The starting design is a nanobody that sits against major sperm protein from Trichinella, reaching it with all three of its binding loops (CDRs).

Target: MPKPIPSELKTSPAERIVFNGPFEEKKNYPFSIINNGKEKIAYMIKLSNEMRTMCEPSHGVLDPGEKIWIRVHLEEFKPTVENTQPNTLTIEYCFPPEGSDKNFNPSWFRLNVIIRRKHVALEFNA

Starting nanobody: QVQLQESGGGLVQPGGSLRLSCAASGFTFEFHAMNWVRQAPEKGLEWVSAILSDGGKTYYKDSVKGRFTVSRDNAKNTLYLQMNSLKPEDAAQYYCAKGPAGKNGKYKYRGQGTQVTVSS

Backbone model:
Amino acid sequence: MPKPIPSELKTSPAERIVFNGPFEEKKNYPFSIINNGKEKIAYMIKLSNEMRTMCEPSHGVLDPGEKIWIRVHLEEFKPTVENTQPNTLTIEYCFPPEGSDKNFNPSWFRLNVIIRRKHVALEFNA
Amino acid sequence: QVQLQESGGGLVQPGGSLRLSCAASGFTFEFHAMNWVRQAPEKGLEWVSAILSDGGKTYYKDSVKGRFTVSRDNAKNTLYLQMNSLKPEDAAQYYCAKGPAGKNGKYKYRGQGTQVTVSS
């Protein structure tokens, strides 16, 4: 029997986050995620450039209908054509084990579960 | 609460080796890039090395490249720095730090440090 999959996780903005220059100071950009489904989900955030960006929070558990704010922090850097190519923020999410509490466990993503992914571009306007 | 605890420092002769460890707790270690930074007396923090969350890439300050090796064991929540061919200029308090490195080496989360002394 096929296993159920989580409902599509929604973000605002839906597609991209743009950081405007100059980049001589740290920046942050708040964005929101919402669990529009009927079941609790676990999520974790992966960043293609961990040396320059970080998310706060980077993981958690969302109840049905829960919306939270996440800050993307960007370190100062000297822009070049190469290092201002877009980065990717990826939200991976799955159903946590039945009966689990809200204490996130990264091993949940290594179980035999379906993992969905939502991609958001990180763009740099120098 | 993020907790980082460095160990493995000590006194070594020039050309010698030390292996530093950093025990991490209070956060999901395997999701974060980690850094080694150091501070000599009366000097600012100096970035030394970084390693991505999965260990897939490592980065080094030019002056330590080829002599230092950063590694991590995500199952043990531990970060390591193998320091070979130590020089007097490597003497410093060494800290592990969570998160990205700004150009000035500013870190929100770092430990209390471990002292490396290189005697001539």

Numbering is sequential along each chain and follows no antibody scheme. In CDR1, Phe31 lies against the target's Met44, His59, Phe104 and Pro106, while Thr28 hydrogen-bonds to target His59 and Glu30 forms a salt bridge with target Arg110. In CDR2, Ala50, Leu52 and Tyr59 gather around target Met51, and Ser53 hydrogen-bonds to target Glu50. In CDR3, Pro100 rests on the target's Met51, Arg52, Met54 and Glu75, and Lys103 on target Glu76.

All structures and outcomes here are computed, with no laboratory measurement behind them. Each candidate carries one or more replacements in the incumbent, the best nanobody so far, and is judged against it.

In this model, aspartate in place of Gly102 appears to leave the nanobody worse at binding. The CDR3 glycine only grazes target Glu75 and Glu76, and the candidate cannot be placed reliably on the target. Repulsion between the new carboxylate and these acidic neighbours is a plausible cause. The starting design remains the incumbent.

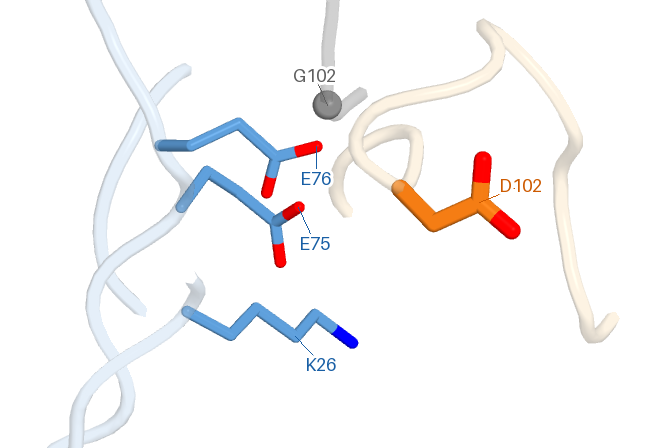
Aspartate (orange) in place of Gly102 (gray), with target Lys26, Glu75 and Glu76 in blue. These views use one predicted model apiece and draw its polar contacts as dashes; the text follows the consensus of the predictions, so the two can differ.

With threonine in place of Leu52 and histidine in place of Gly102, predicted binding improves. Thr52 gives up the leucine's packing on target Met51, but His102 lies against target Glu75 and hydrogen-bonds to it. Elsewhere, binder Thr28 loses its hydrogen bond to target His59. A hydrogen-bond donor should suit the glutamate, though neither replacement can be credited alone. Both are carried forward.

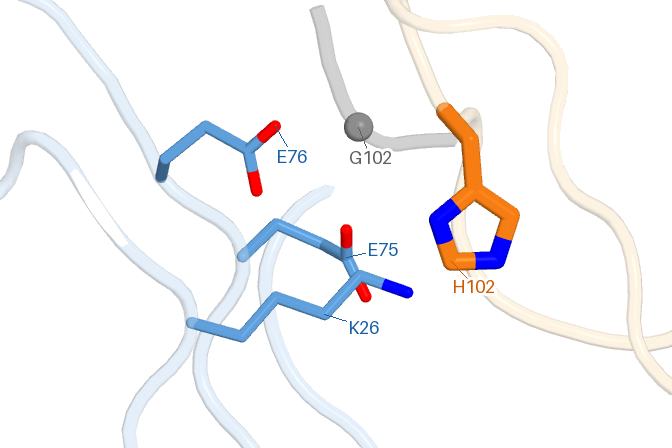
Histidine in place of Gly102, with target Lys26, Glu75 and Glu76.

The next candidate has leucine in place of Ala33, and it is predicted to bind more tightly than the incumbent. The methyl group of this CDR1 alanine scarcely reaches target Glu50 and Met51, whereas leucine packs against both. The larger nonpolar side chain probably fills space left open beside this target loop. Leu33 is kept.

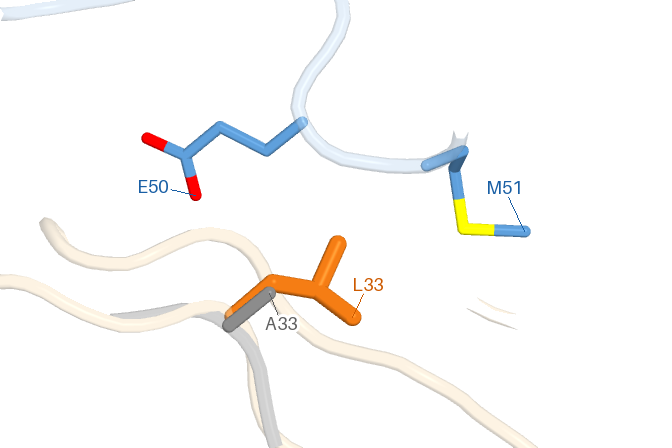
Leucine in place of Ala33, with target Glu50 and Met51.

For methionine in place of Leu33, modelled binding goes down. Both side chains meet target Glu50 and Met51, so the contacts do not explain the difference. One possibility is that the flexible, unbranched methionine loses more freedom on settling into the same space. Leucine stays.

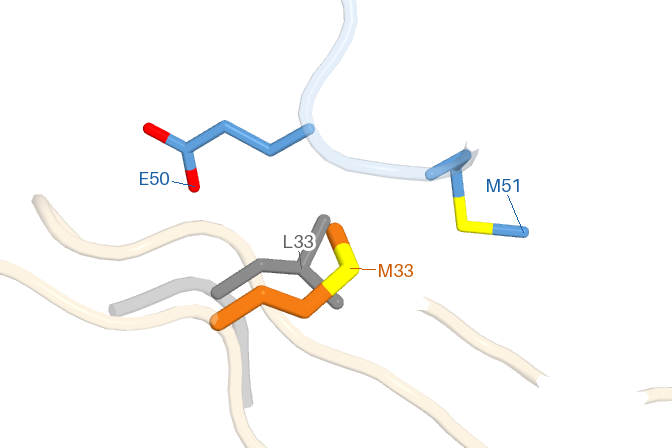
Methionine in place of Leu33, with target Glu50 and Met51.

Asparagine in place of Leu33 appears, in the model, to leave the nanobody far worse at binding. Where leucine rests on target Glu50 and Met51, this candidate has no dependable bound arrangement. Asparagine is close to leucine in size, which suggests that polarity is the difficulty: an amide is costly to bury without hydrogen-bond partners. The incumbent stands.

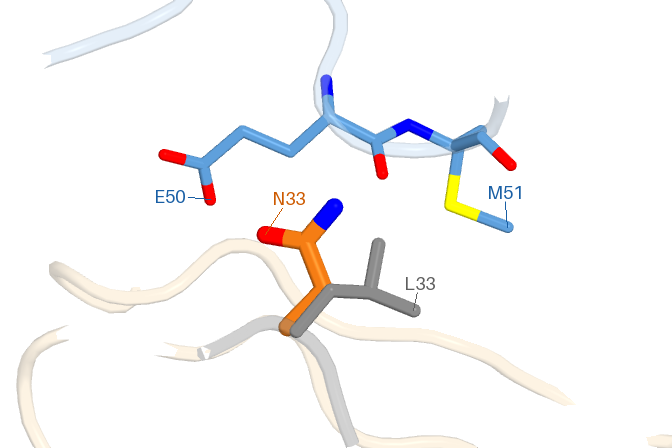
Asparagine in place of Leu33, with target Glu50 and Met51.

With asparagine in place of the binder's Tyr59, predicted binding suffers. Either residue at this CDR2 position contacts target Met51, so no partner is lost outright. An aromatic ring, however, offers methionine a broad face that a small amide lacks, which may account for the decline. Tyrosine is retained.

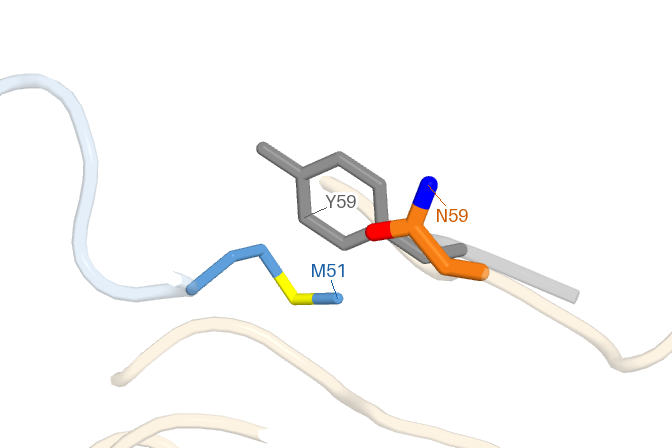
Asparagine in place of Tyr59, with target Met51.

Leucine in place of Ala101 gives a candidate expected to bind about as tightly as the incumbent. This CDR3 alanine touches target Met51, and their backbones share a hydrogen bond. Leucine keeps the contact without the bond, while binder Thr52 and Lys103 gain packing against target Glu50 and Glu76, respectively. The gains and the loss may cancel, and Ala101 stays.

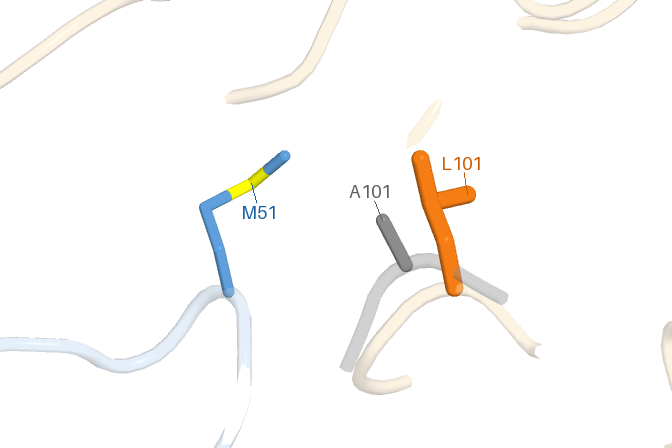
Leucine in place of Ala101, with target Met51.

For phenylalanine in place of Glu30, computed binding stays about level. The ring preserves this CDR1 position's contact with target Pro106 but cannot form the salt bridge to target Arg110, and binder Phe31 also slips off that proline. The contacts do not show why these losses cost so little. With nothing gained, Glu30 remains.

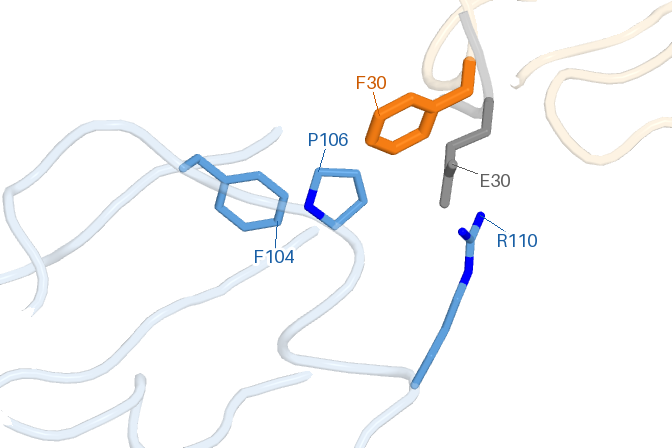
Phenylalanine in place of Glu30, with target Phe104, Pro106 and Arg110.

In the model, valine in place of Leu33 appears to make a poorer binder. Valine still meets target Glu50 but loses leucine's contact with target Met51. Being shorter by a carbon, it probably lacks the reach, so nonpolar character alone seems insufficient here. Leu33 is retained.

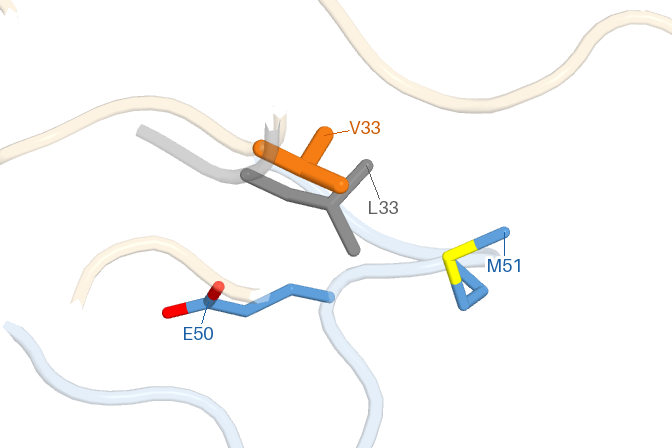
Valine in place of Leu33, with target Glu50 and Met51.

With serine in place of Phe31 and glycine in place of Ser53, predicted binding suffers badly. The first replacement removes the ring that covers target Met44, His59, Phe104 and Pro106, and the second removes a hydroxyl that bonds to target Glu50. No trustworthy complex emerges, and either loss or both could be responsible. Neither replacement is kept.

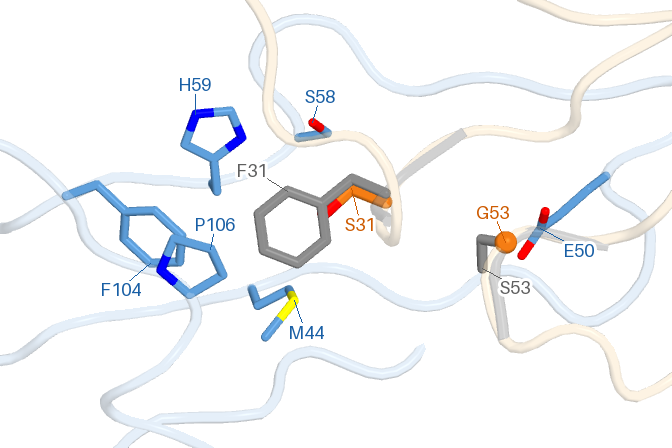
Serine in place of Phe31 and glycine in place of Ser53, with target Met44, Glu50, Ser58, His59, Phe104 and Pro106.

Glutamate in place of Pro100 yields a candidate predicted to bind more loosely than the incumbent. Proline lies against target Arg52, Met54 and Glu75, of which glutamate keeps only Met54. Binder Ala101 loses its backbone hydrogen bond to target Met51, although binder Thr52 gains contact with target Glu50. Proline's rigid ring may hold CDR3 in shape, and a negative charge near target Glu75 may add to the cost. Pro100 stays.

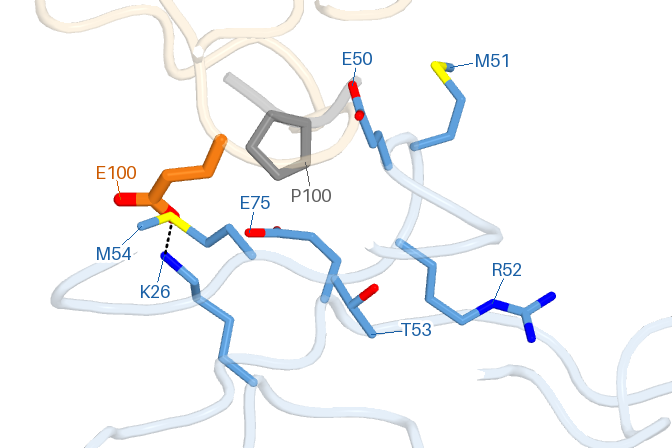
Glutamate in place of Pro100, with target residues including Met51, Arg52, Met54 and Glu75.

For leucine in place of Phe31, modelled binding goes up. Leucine keeps the contacts with target Met44 and His59 while giving up those with target Phe104 and Pro106. A smaller footprint does not itself explain the gain, but a compact hydrophobic side chain may fit this patch with less strain. This candidate becomes the incumbent.

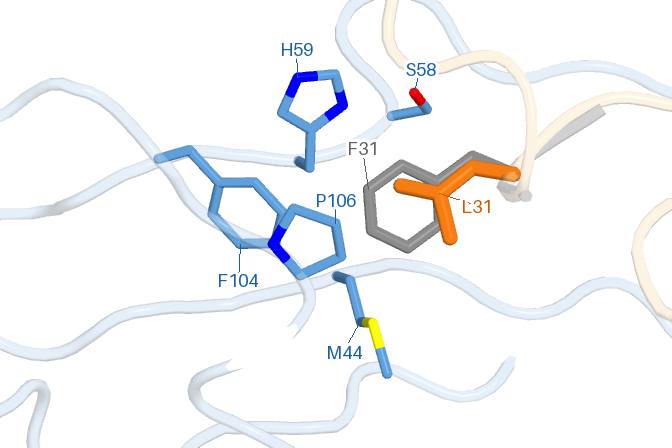
Leucine in place of Phe31, with target Met44, Ser58, His59, Phe104 and Pro106.

As modelled, tryptophan in place of Glu30 appears to weaken binding. The indole keeps contact with target Pro106 and spreads onto target Met44 and Phe104, but the salt bridge to target Arg110 is gone. Phenylalanine gives up the same bridge at no evident cost in an earlier incumbent, so tryptophan's bulk, or its fit beside binder Leu31, may matter as well. Glu30 is kept.

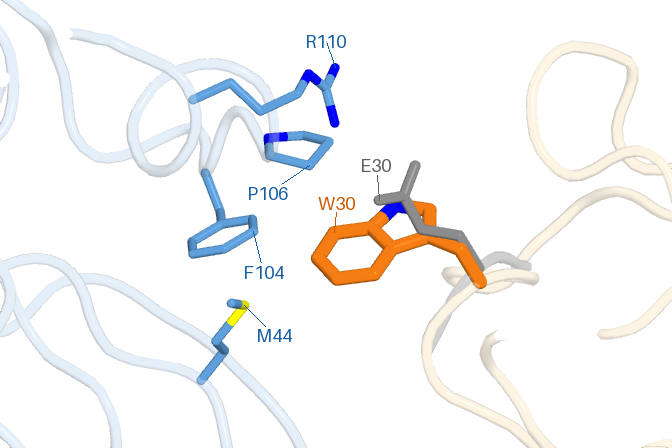
Tryptophan in place of Glu30, with target Met44, Phe104, Pro106 and Arg110.

With valine in place of Thr28, predicted binding improves. In the incumbent, this CDR1 threonine touches target Pro106 and once again hydrogen-bonds to target His59. Valine has a methyl where threonine has its hydroxyl, and it nestles against target His59, Phe104 and Pro106, while binder His32 gains a hydrogen bond to target Ser58. This cluster of rings seems to prefer a nonpolar neighbour. Val28 is carried forward.

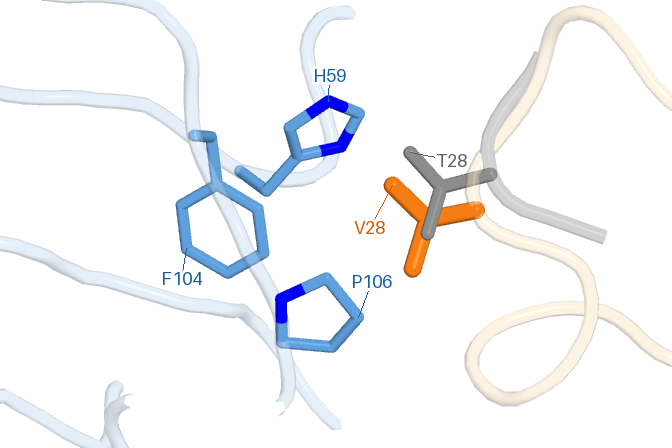
Valine in place of Thr28, with target His59, Phe104 and Pro106.

The next candidate has glutamate in place of both Ser53 and Lys103, and it is predicted to bind far more loosely than the incumbent. Ser53 hydrogen-bonds to target Glu50, while Lys103 has no consistent partner at this stage. The candidate finds no convincing position on the target. Repulsion from target Glu50 is a reasonable inference, but the charge reversal in CDR3, near target Glu75 and Glu76, could also contribute. Both replacements are set aside.

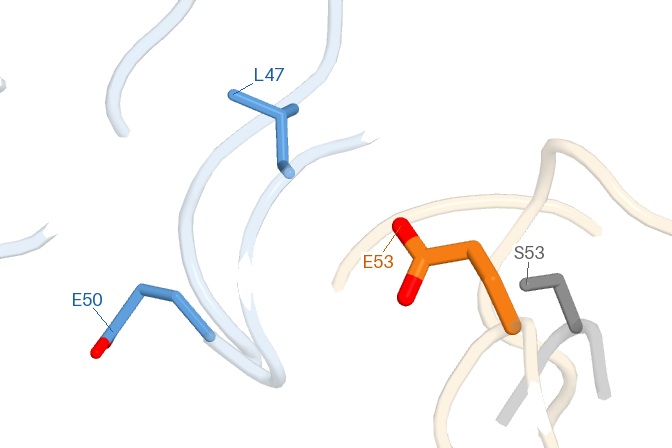
Glutamate in place of Ser53, with target Leu47 and Glu50.

For threonine in place of Tyr59, computed binding goes down. The short side chain only brushes target Met51, on which the tyrosine ring rests. Binder Ala50 gains contact with that methionine, but binder Ala101 loses both its packing and its backbone hydrogen bond there. As with asparagine, the result suggests that a large ring helps to seat target Met51. Tyr59 stays.

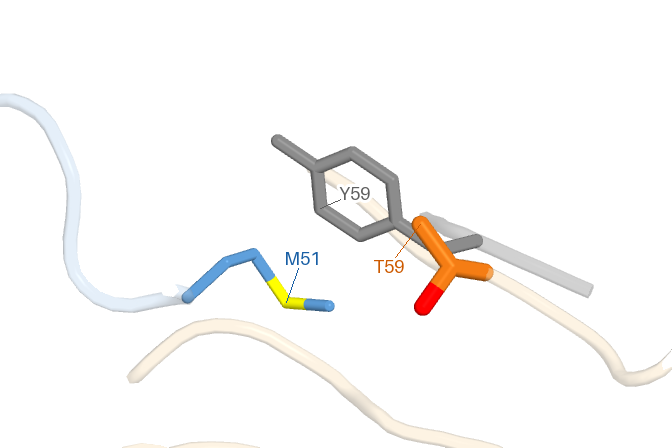
Threonine in place of Tyr59, with target Met51.

The best design of the series therefore has valine in place of Thr28, leucine in place of Phe31 and of Ala33, threonine in place of Leu52, and histidine in place of Gly102. It is predicted to bind far better than the starting design, and its interface is modelled with confidence.

Final nanobody: QVQLQESGGGLVQPGGSLRLSCAASGFVFELHLMNWVRQAPEKGLEWVSAITSDGGKTYYKDSVKGRFTVSRDNAKNTLYLQMNSLKPEDAAQYYCAKGPAHKNGKYKYRGQGTQVTVSS

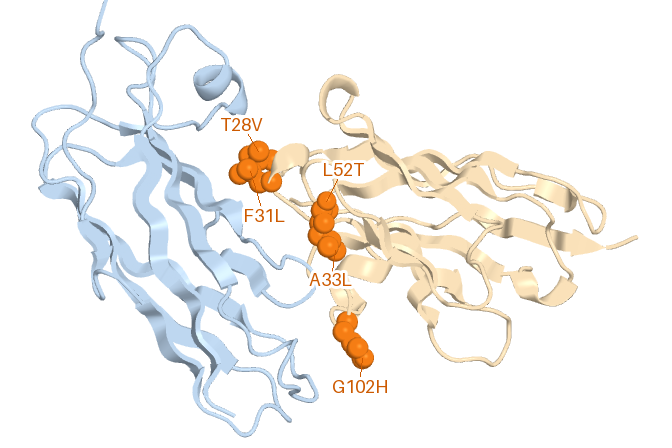
The whole final complex, with the target in pale blue, the nanobody in pale orange and the side chains that differ from the start as orange spheres.

Taken together, the predictions favour a binder that encloses the target loop bearing Glu50 and Met51. At binder position 33 they prefer leucine to shorter, more flexible or polar side chains, and at position 59 tyrosine to small polar ones. Binder Ser53 supplies hydrogen bonds to target Glu50, binder Ala101 bonds to the backbone of target Met51, and binder Pro100 covers target Arg52, Met54 and Glu75. Binder Thr52 and His102 are supported only as a pair, and neither is among the main contacts of the final complex.

On the target patch formed by Met44, His59, Phe104 and Pro106, the predictions favour modest aliphatic side chains: valine at binder position 28 and leucine at 31. Polar contacts flank them, from binder His32 to target Ser58 and from binder Glu30 to target Arg110, although position 30 also tolerates phenylalanine. The changes to avoid are tryptophan at 30, stripping down positions 31 and 53 together, and new acidic side chains near target Glu50, Glu75 and Glu76, since every candidate that adds one is predicted to bind less well.